The target is a plasmid stabilization protein from Comamonadaceae.

Target sequence: MRKIRLTEAAQKDLERVVEFLATRSPQAAARAQLALADQLEKIKENPTIYRPVPSMPRQREAVLAFGSYGYVIRYLFDSDSDMVYVLRVWHQLEDRE

Starting binder sequence: MEFFIDAKGRVRLLPDGIFVFKLSDDIVLARVPKDENSPPRWVTVEIDGKFSVEAVDEAIKRYRAA

The two are predicted to dock like this:
Amino acid sequence: MRKIRLTEAAQKDLERVVEFLATRSPQAAARAQLALADQLEKIKENPTIYRPVPSMPRQREAVLAFGSYGYVIRYLFDSDSDMVYVLRVWHQLEDRE
Amino acid sequence: MEFFIDAKGRVRLLPDGIFVFKLSDDIVLARVPKDENSPPRWVTVEIDGKFSVEAVDEAIKRYRAA
Repeated sequence: MRKIRLTEAAQKDLERVVEFLATRSPQAAARAQLALADQLEKIKENPTIYRPVPSMPRQREAVLAFGSYGYVIRYLFDSDSDMVYVLRVWHQLEDRE
Repeated sequence: MEFFIDAKGRVRLLPDGIFVFKLSDDIVLARVPKDENSPPRWVTVEIDGKFSVEAVDEAIKRYRAA
């Protein structure tokens, strides 16, 4: 069964994103958690359909729209182990280039 | 212990009143304090093995013990 793992950086990213929203609007944090769960499920089901990162072709990015903002989930799919590794989670307004 | 996802996608873990959101079978977000005197905050907790109420409870206990 395919599993999702988080790098240490991805764990900190997720905590930062959710906690930021929770301190501003608990309802926004709940909606973001729902959207994140939905996107992670989609990645787990079809890990090869999202755009590869040109400079790091084993890495891919899935963009998730939420309210007036968006999030980017950067991940790597290892087909040999059938594992999805979430590497980073960014708010779309953050500089990730 | 029992939890469920309501229409808003929240999962509630009833012992101790800890709120849990299931992100996937492998990852939950849990609203927990680090210790008795800390305010609760959302943290990521990884689930080893099969997703179950018991696995979530064990994973949260491990987080709080660390």

All the structures and binding effects we discuss are computed predictions, and none is a laboratory measurement.

## Variant 1: positions 9, 25 and 46

We begin with p.Gly9Ala/p.Asp25Leu/p.Glu46Gln, which is predicted to impair binding. In the starting binder, loop residue Gly9 has no lasting contact, loop residue Asp25 grazes the target's Lys44, and Glu46 on strand 4 hydrogen-bonds to the backbone of target Leu6. The variant cannot be placed reliably on the target, and we cannot single out a culprit. The starting design remains the current lead.

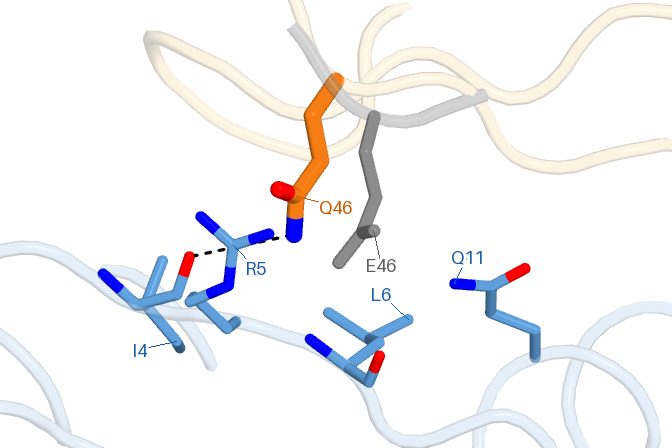
Here is p.Glu46Gln, with the old side chain in gray, the new one in orange, and target Ile4, Arg5, Leu6 and Gln11 in blue. Dashes in these pictures mark polar contacts in a single prediction; some don't hold up in repeat predictions, and the text doesn't count them.

## Variant 2: position 27

With p.Ile27Ala, on strand 3, predicted binding is weaker. Isoleucine rests against the target's Ile4 and Leu6, whereas the alanine variant has no dependable bound structure. A methyl group is probably too small to cover those nonpolar side chains, so isoleucine stays.

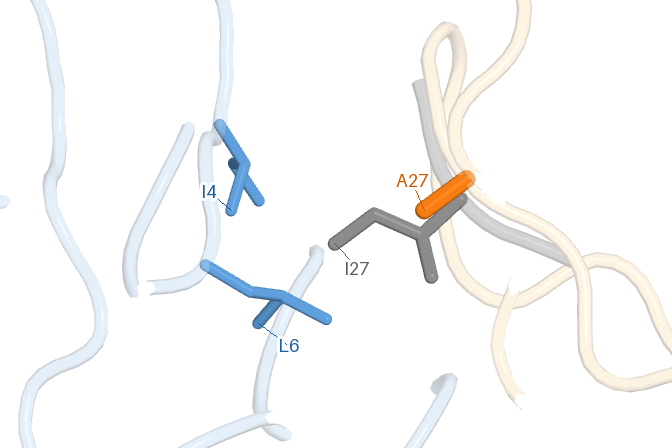
The p.Ile27Ala variant is laid onto the earlier design's pose, beside target Ile4 and Leu6.

## Variant 3: position 25

The loop mutation p.Asp25Glu is expected to reduce affinity. Aspartate only brushes target Lys44, and glutamate keeps the charge while adding a methylene, yet the binder's placement becomes uncertain. The contacts do not explain this sensitivity. We keep aspartate.

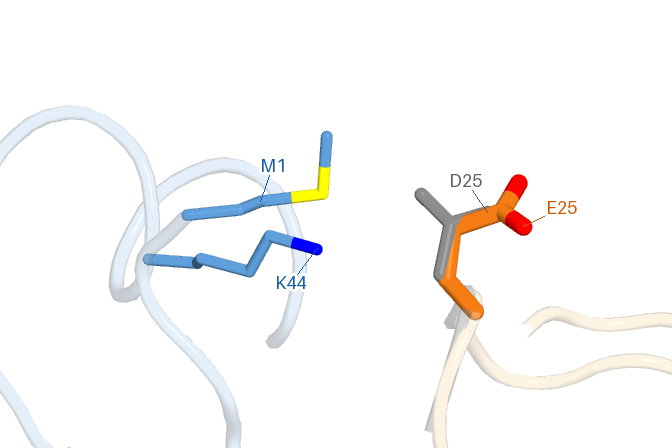
We see p.Asp25Glu with target Met1 and Lys44.

## Variant 4: position 29

On strand 3, p.Leu29Tyr is predicted to be harmful. Leucine lies against Gln33 in a target helix, but with tyrosine no convincing complex emerges. Perhaps a broad, rigid ring fits this space poorly. The current lead is unchanged.

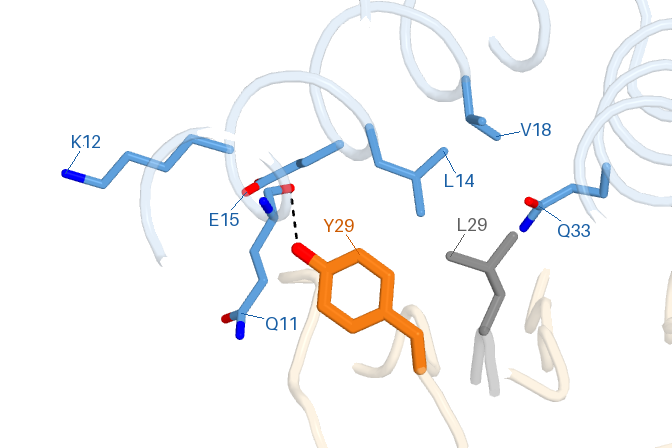
This view shows p.Leu29Tyr with target residues including Leu14, Glu15, Val18 and Gln33.

## Variant 5: position 29

At the same position, p.Leu29Met is predicted to improve binding. Methionine keeps leucine's contact with target Gln33 and also reaches target Glu15 and Val18, although binder Leu23 lets go of target Leu36. A flexible, unbranched chain can plausibly follow this helical surface in a way that branched leucine and bulky tyrosine cannot. This variant becomes the current lead.

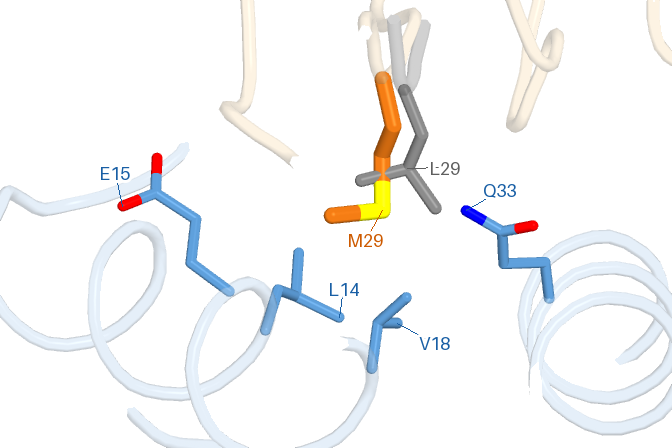
Target Leu14, Glu15, Val18 and Gln33 are drawn around p.Leu29Met.

## Variant 6: position 27

Next comes p.Ile27Tyr, which is expected to enhance affinity. Where isoleucine touches target Ile4 and Leu6, tyrosine lies along target Arg5 and Leu6 and hydrogen-bonds to the latter's backbone. Tyrosine seems to suit this target strand by supplying both the bulk that alanine lacks and a polar group.

Elsewhere, the salt bridge to target Lys44 passes from binder Asp26 to Asp25, and Asp26 loses its hydrogen bond to the backbone of target Ile4. Binder Phe21 reaches target Ala37, and binder Thr44 bonds to the backbone of target Gln11. We carry Tyr27 forward.

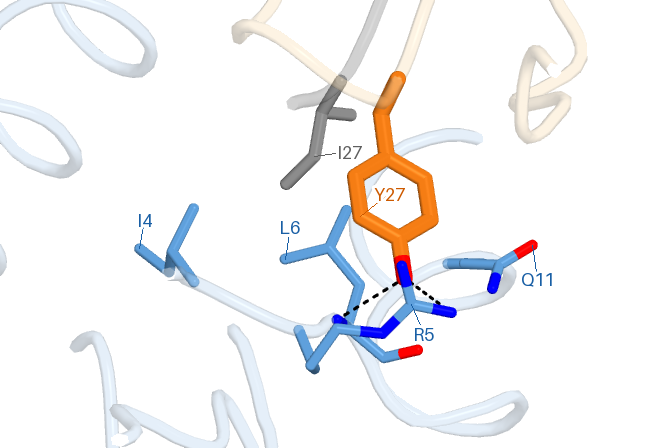
Here p.Ile27Tyr appears with target Ile4, Arg5, Leu6 and Gln11.

## Variant 7: positions 21, 23 and 44

Predicted binding is far weaker with p.Phe21Met/p.Leu23Trp/p.Thr44His. On strand 2 of the current lead, Phe21 covers target Gln33, Leu34 and Ala37, and Leu23 meets target Ala37 and Leu40. On strand 4, Thr44 engages target Gln11 and Glu15. The variant yields no trustworthy arrangement, possibly because so much contact surface changes shape at once. We cannot apportion the blame, and we keep none of these mutations.

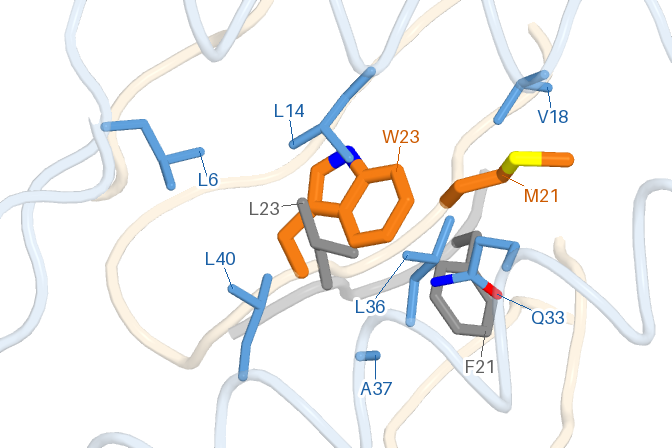
Both p.Phe21Met and p.Leu23Trp are shown, with target residues including Gln33, Leu36, Ala37 and Leu40.

## Variant 8: position 44

The mutation p.Thr44Val is expected to help. Valine resembles threonine in shape, with a methyl replacing the hydroxyl. It gives up the hydrogen bond to the backbone of target Gln11 but still rests on that residue. Its own backbone stays bonded to target Glu15, which it now also leans against.

A compact nonpolar group apparently suits the carbon-rich stems of these polar side chains. The predicted gain comes even though binder Leu23 loses target Ala37 and Leu40, and binder Met29 loses target Leu14. Val44 joins the current lead.

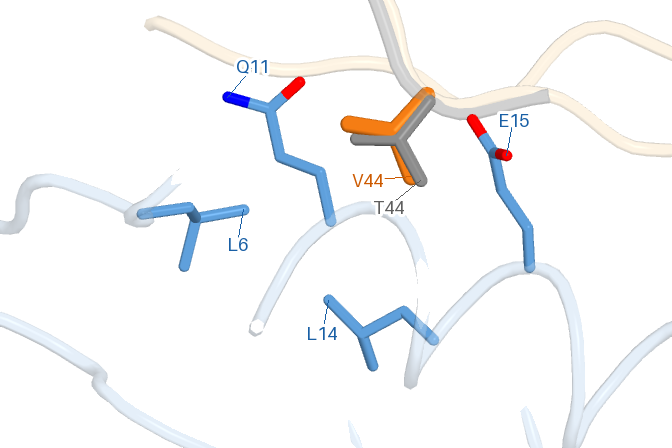
We see p.Thr44Val among target Leu6, Gln11, Leu14 and Glu15.

## Variant 9: position 42

Also on strand 4, p.Trp42Pro is predicted to impair binding. Tryptophan spans target Val18 and Gln33, and its backbone hydrogen-bonds to target Glu19. Proline touches Val18 and Glu19, but misses Gln33 and has no amide hydrogen to donate. Those losses are a likely cause, along with others such as binder Met29 leaving target Glu15. Tryptophan stays.

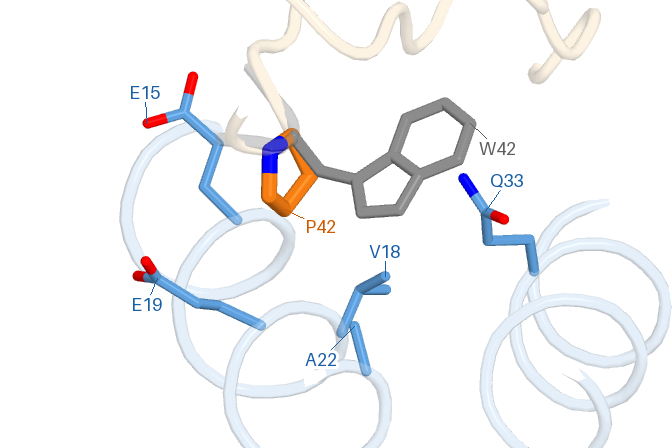
This view shows p.Trp42Pro with target Glu15, Val18, Glu19, Ala22 and Gln33.

## Variant 10: position 46

Further along that strand, p.Glu46Leu is expected to hurt. In the current lead, glutamate forms a salt bridge with target Arg5, whereas leucine finds no stable partner. Binder Tyr27 also loses its hydrogen bond to that arginine. Binder Leu23 regains target Ala37 and Leu40, but this does not seem to repay the lost polar contacts, so we retain Glu46.

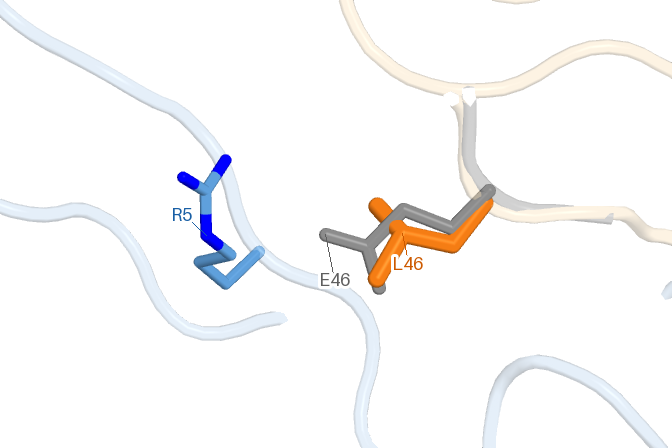
Target Arg5 is drawn beside p.Glu46Leu.

## Variant 11: position 24

On strand 2, p.Ser24Thr is predicted to be harmless, with no clear benefit. Serine has no persistent contact, while threonine reaches target Ile4 and Leu40. Meanwhile, binder Asp26 loses its salt bridge to target Lys3, and binder Met29 slips off target Glu15. The gains and losses may cancel. The current lead keeps serine.

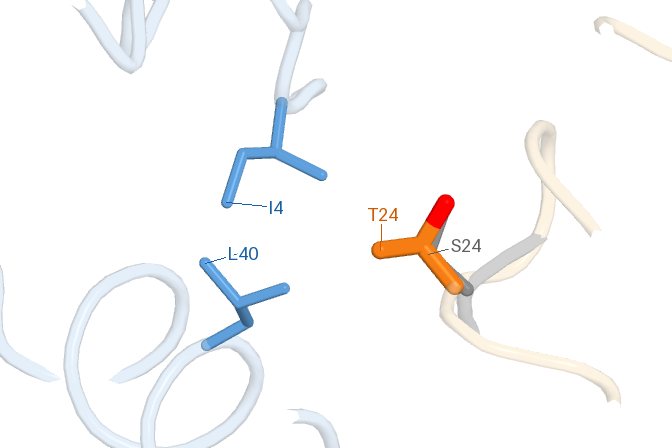
Here is p.Ser24Thr with target Ile4 and Leu40.

## Variant 12: position 44

With p.Val44His, predicted binding is weaker. Histidine still touches target Gln11, but a side-chain hydrogen bond to target Glu15 replaces valine's packing and backbone bond there. The whole binder shifts: its Phe21 moves from target Leu34 and Ala37 to Val18 and Leu36, and its Asp25 parts from target Lys44. The larger ring probably does not fit the original seating. We stay with valine.

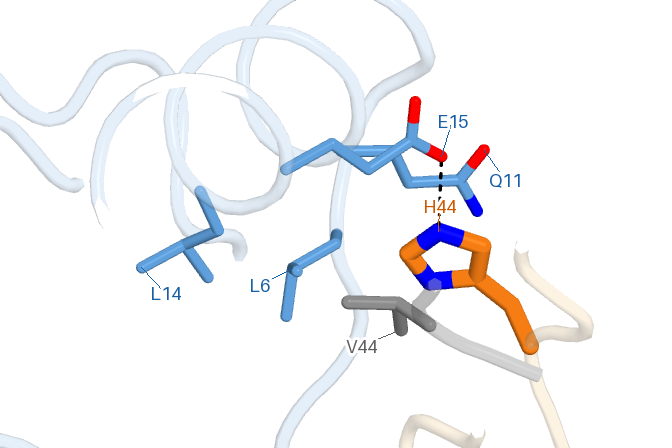
Target Leu6, Gln11, Leu14 and Glu15 accompany p.Val44His.

## Variant 13: position 29

The reversion p.Met29Leu is expected to reduce affinity. Leucine holds on to target Gln33 but falls short of target Glu15 and Val18, while binder Leu23 recovers target Leu40. This supports the idea that methionine's reach matters, even with Tyr27 and Val44 in place. Met29 remains.

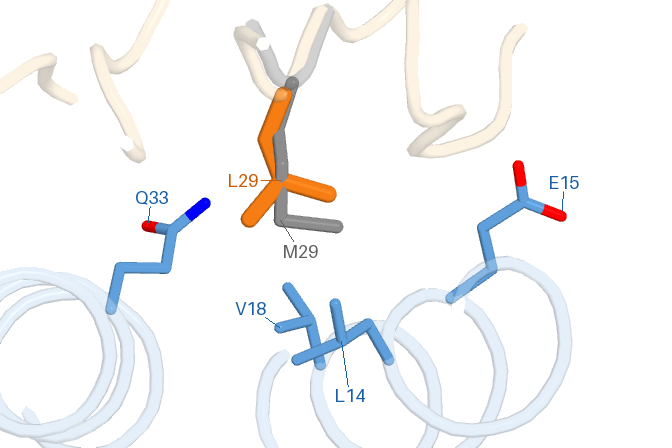
We see p.Met29Leu with target Leu14, Glu15, Val18 and Gln33.

## Variant 14: position 27

The mutation p.Tyr27Asp is predicted to impair binding severely. Tyrosine lies over target Arg5 and Leu6, hydrogen-bonding to the arginine and to the leucine's backbone. With aspartate, the binder has no reliable position. An acid near arginine may look attractive, but, as with alanine, a short side chain probably cannot cover this strand. We keep tyrosine.

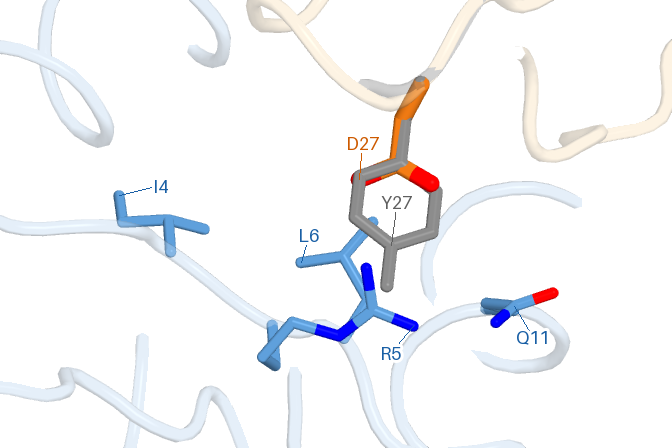
The p.Tyr27Asp variant is laid onto the earlier design's pose, with target Ile4, Arg5, Leu6 and Gln11.

## Variant 15: positions 22, 31 and 55

The combination p.Lys22Ala/p.Arg31His/p.Ala55Ser is predicted to be helpful. Position 22, on strand 2, only skims target Ala37 before and after. Position 31, on strand 3, gives up a salt bridge with target Glu19 and gains no steady replacement. Position 55, in the binder's helix, engages the target in neither form.

These local contacts do not explain the result. Elsewhere, binder Phe4 now meets target Ala30 and binder Asp6 meets target Leu34, so the effect may be indirect. No single mutation can take the credit, and all three enter the current lead.

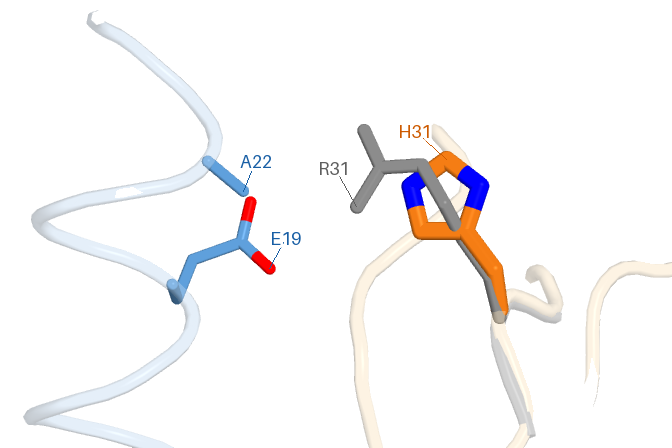
This view shows p.Arg31His with target Glu19 and Ala22.

## Variant 16: position 42

In this new background, p.Trp42Pro is expected to hurt. Proline again touches target Val18 and Glu19, while forfeiting tryptophan's backbone bond to Glu19 and contact with target Gln33. Binder His31 picks up a hydrogen bond to Gln33, and binder Arg10 reaches target Leu34, but these appear insufficient to compensate. The current lead stands.

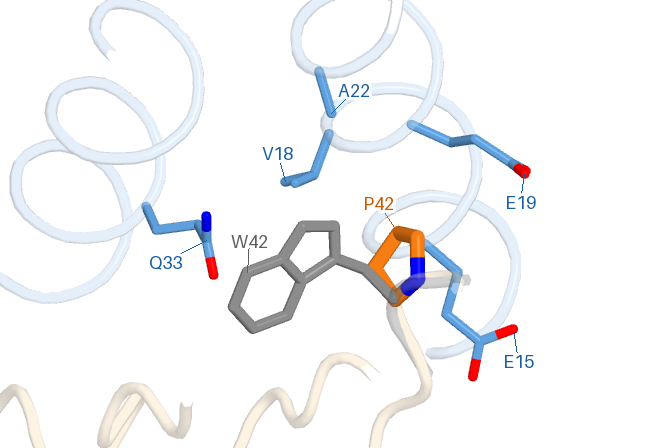
Here p.Trp42Pro is drawn with target Glu15, Val18, Glu19, Ala22 and Gln33.

## Variant 17: positions 7, 9 and 42

For p.Ala7Pro/p.Gly9Thr/p.Trp42Pro, predicted binding is much weaker. In the binder's loop, position 7 still has no lasting contact, and the new Thr9 merely grazes target Leu34. Pro42 makes the same trade as before. Binder Phe4 loses target Ala30, and binder Asp6 and Phe21 both lose target Leu34. The drop exceeds that of Pro42 alone, suggesting that the loop mutations add a cost, though we cannot separate them. We set this variant aside.

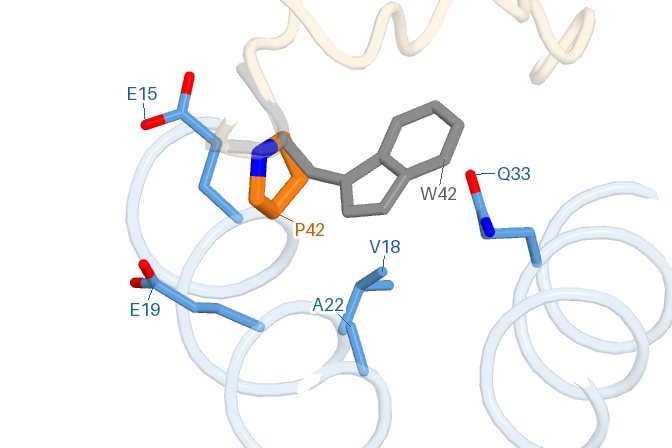
This variant's p.Trp42Pro appears with target Glu15, Val18, Glu19, Ala22 and Gln33.

## The resulting design

The best design is variant 15, carrying p.Lys22Ala/p.Ile27Tyr/p.Leu29Met/p.Arg31His/p.Thr44Val/p.Ala55Ser. Its interface is modelled with confidence, and its predicted binding is far stronger than the starting binder's.

Its sequence is: MEFFIDAKGRVRLLPDGIFVFALSDDYVMAHVPKDENSPPRWVVVEIDGKFSVESVDEAIKRYRAA

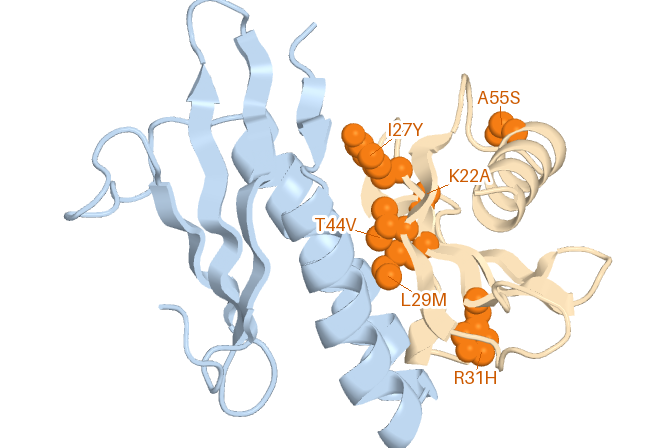
The whole final complex shows the target in pale blue and the binder in pale orange, with side chains that differ from the start as orange spheres.

So what does this target want? Along its strand, at Arg5 and Leu6, the predictions favor a large hydrogen-bonding ring at binder position 27, as tyrosine provides, and an acid at 46 to pair with the arginine. Against its helices, they favor flexible methionine at binder position 29, reaching target Glu15, Val18 and Gln33, and compact valine at 44, against target Gln11 and Glu15. At binder position 42 they favor keeping tryptophan, with its broad side chain and a backbone amide available to target Glu19.

Around that core, the modelled interface sets binder Phe21 on target Gln33, Leu34 and Ala37, and binder Phe4 on target Gln27 and Ala30. Binder Asp25 and Arg10 form salt bridges with target Lys44 and Asp38, respectively. Of these supporting positions, only 25 is tested alone, and there aspartate is preferred to glutamate.

In the binder, the predictions argue against short side chains at 27, leucine or tyrosine at 29, proline at 42, histidine at 44, and trading the acid at 46 for leucine.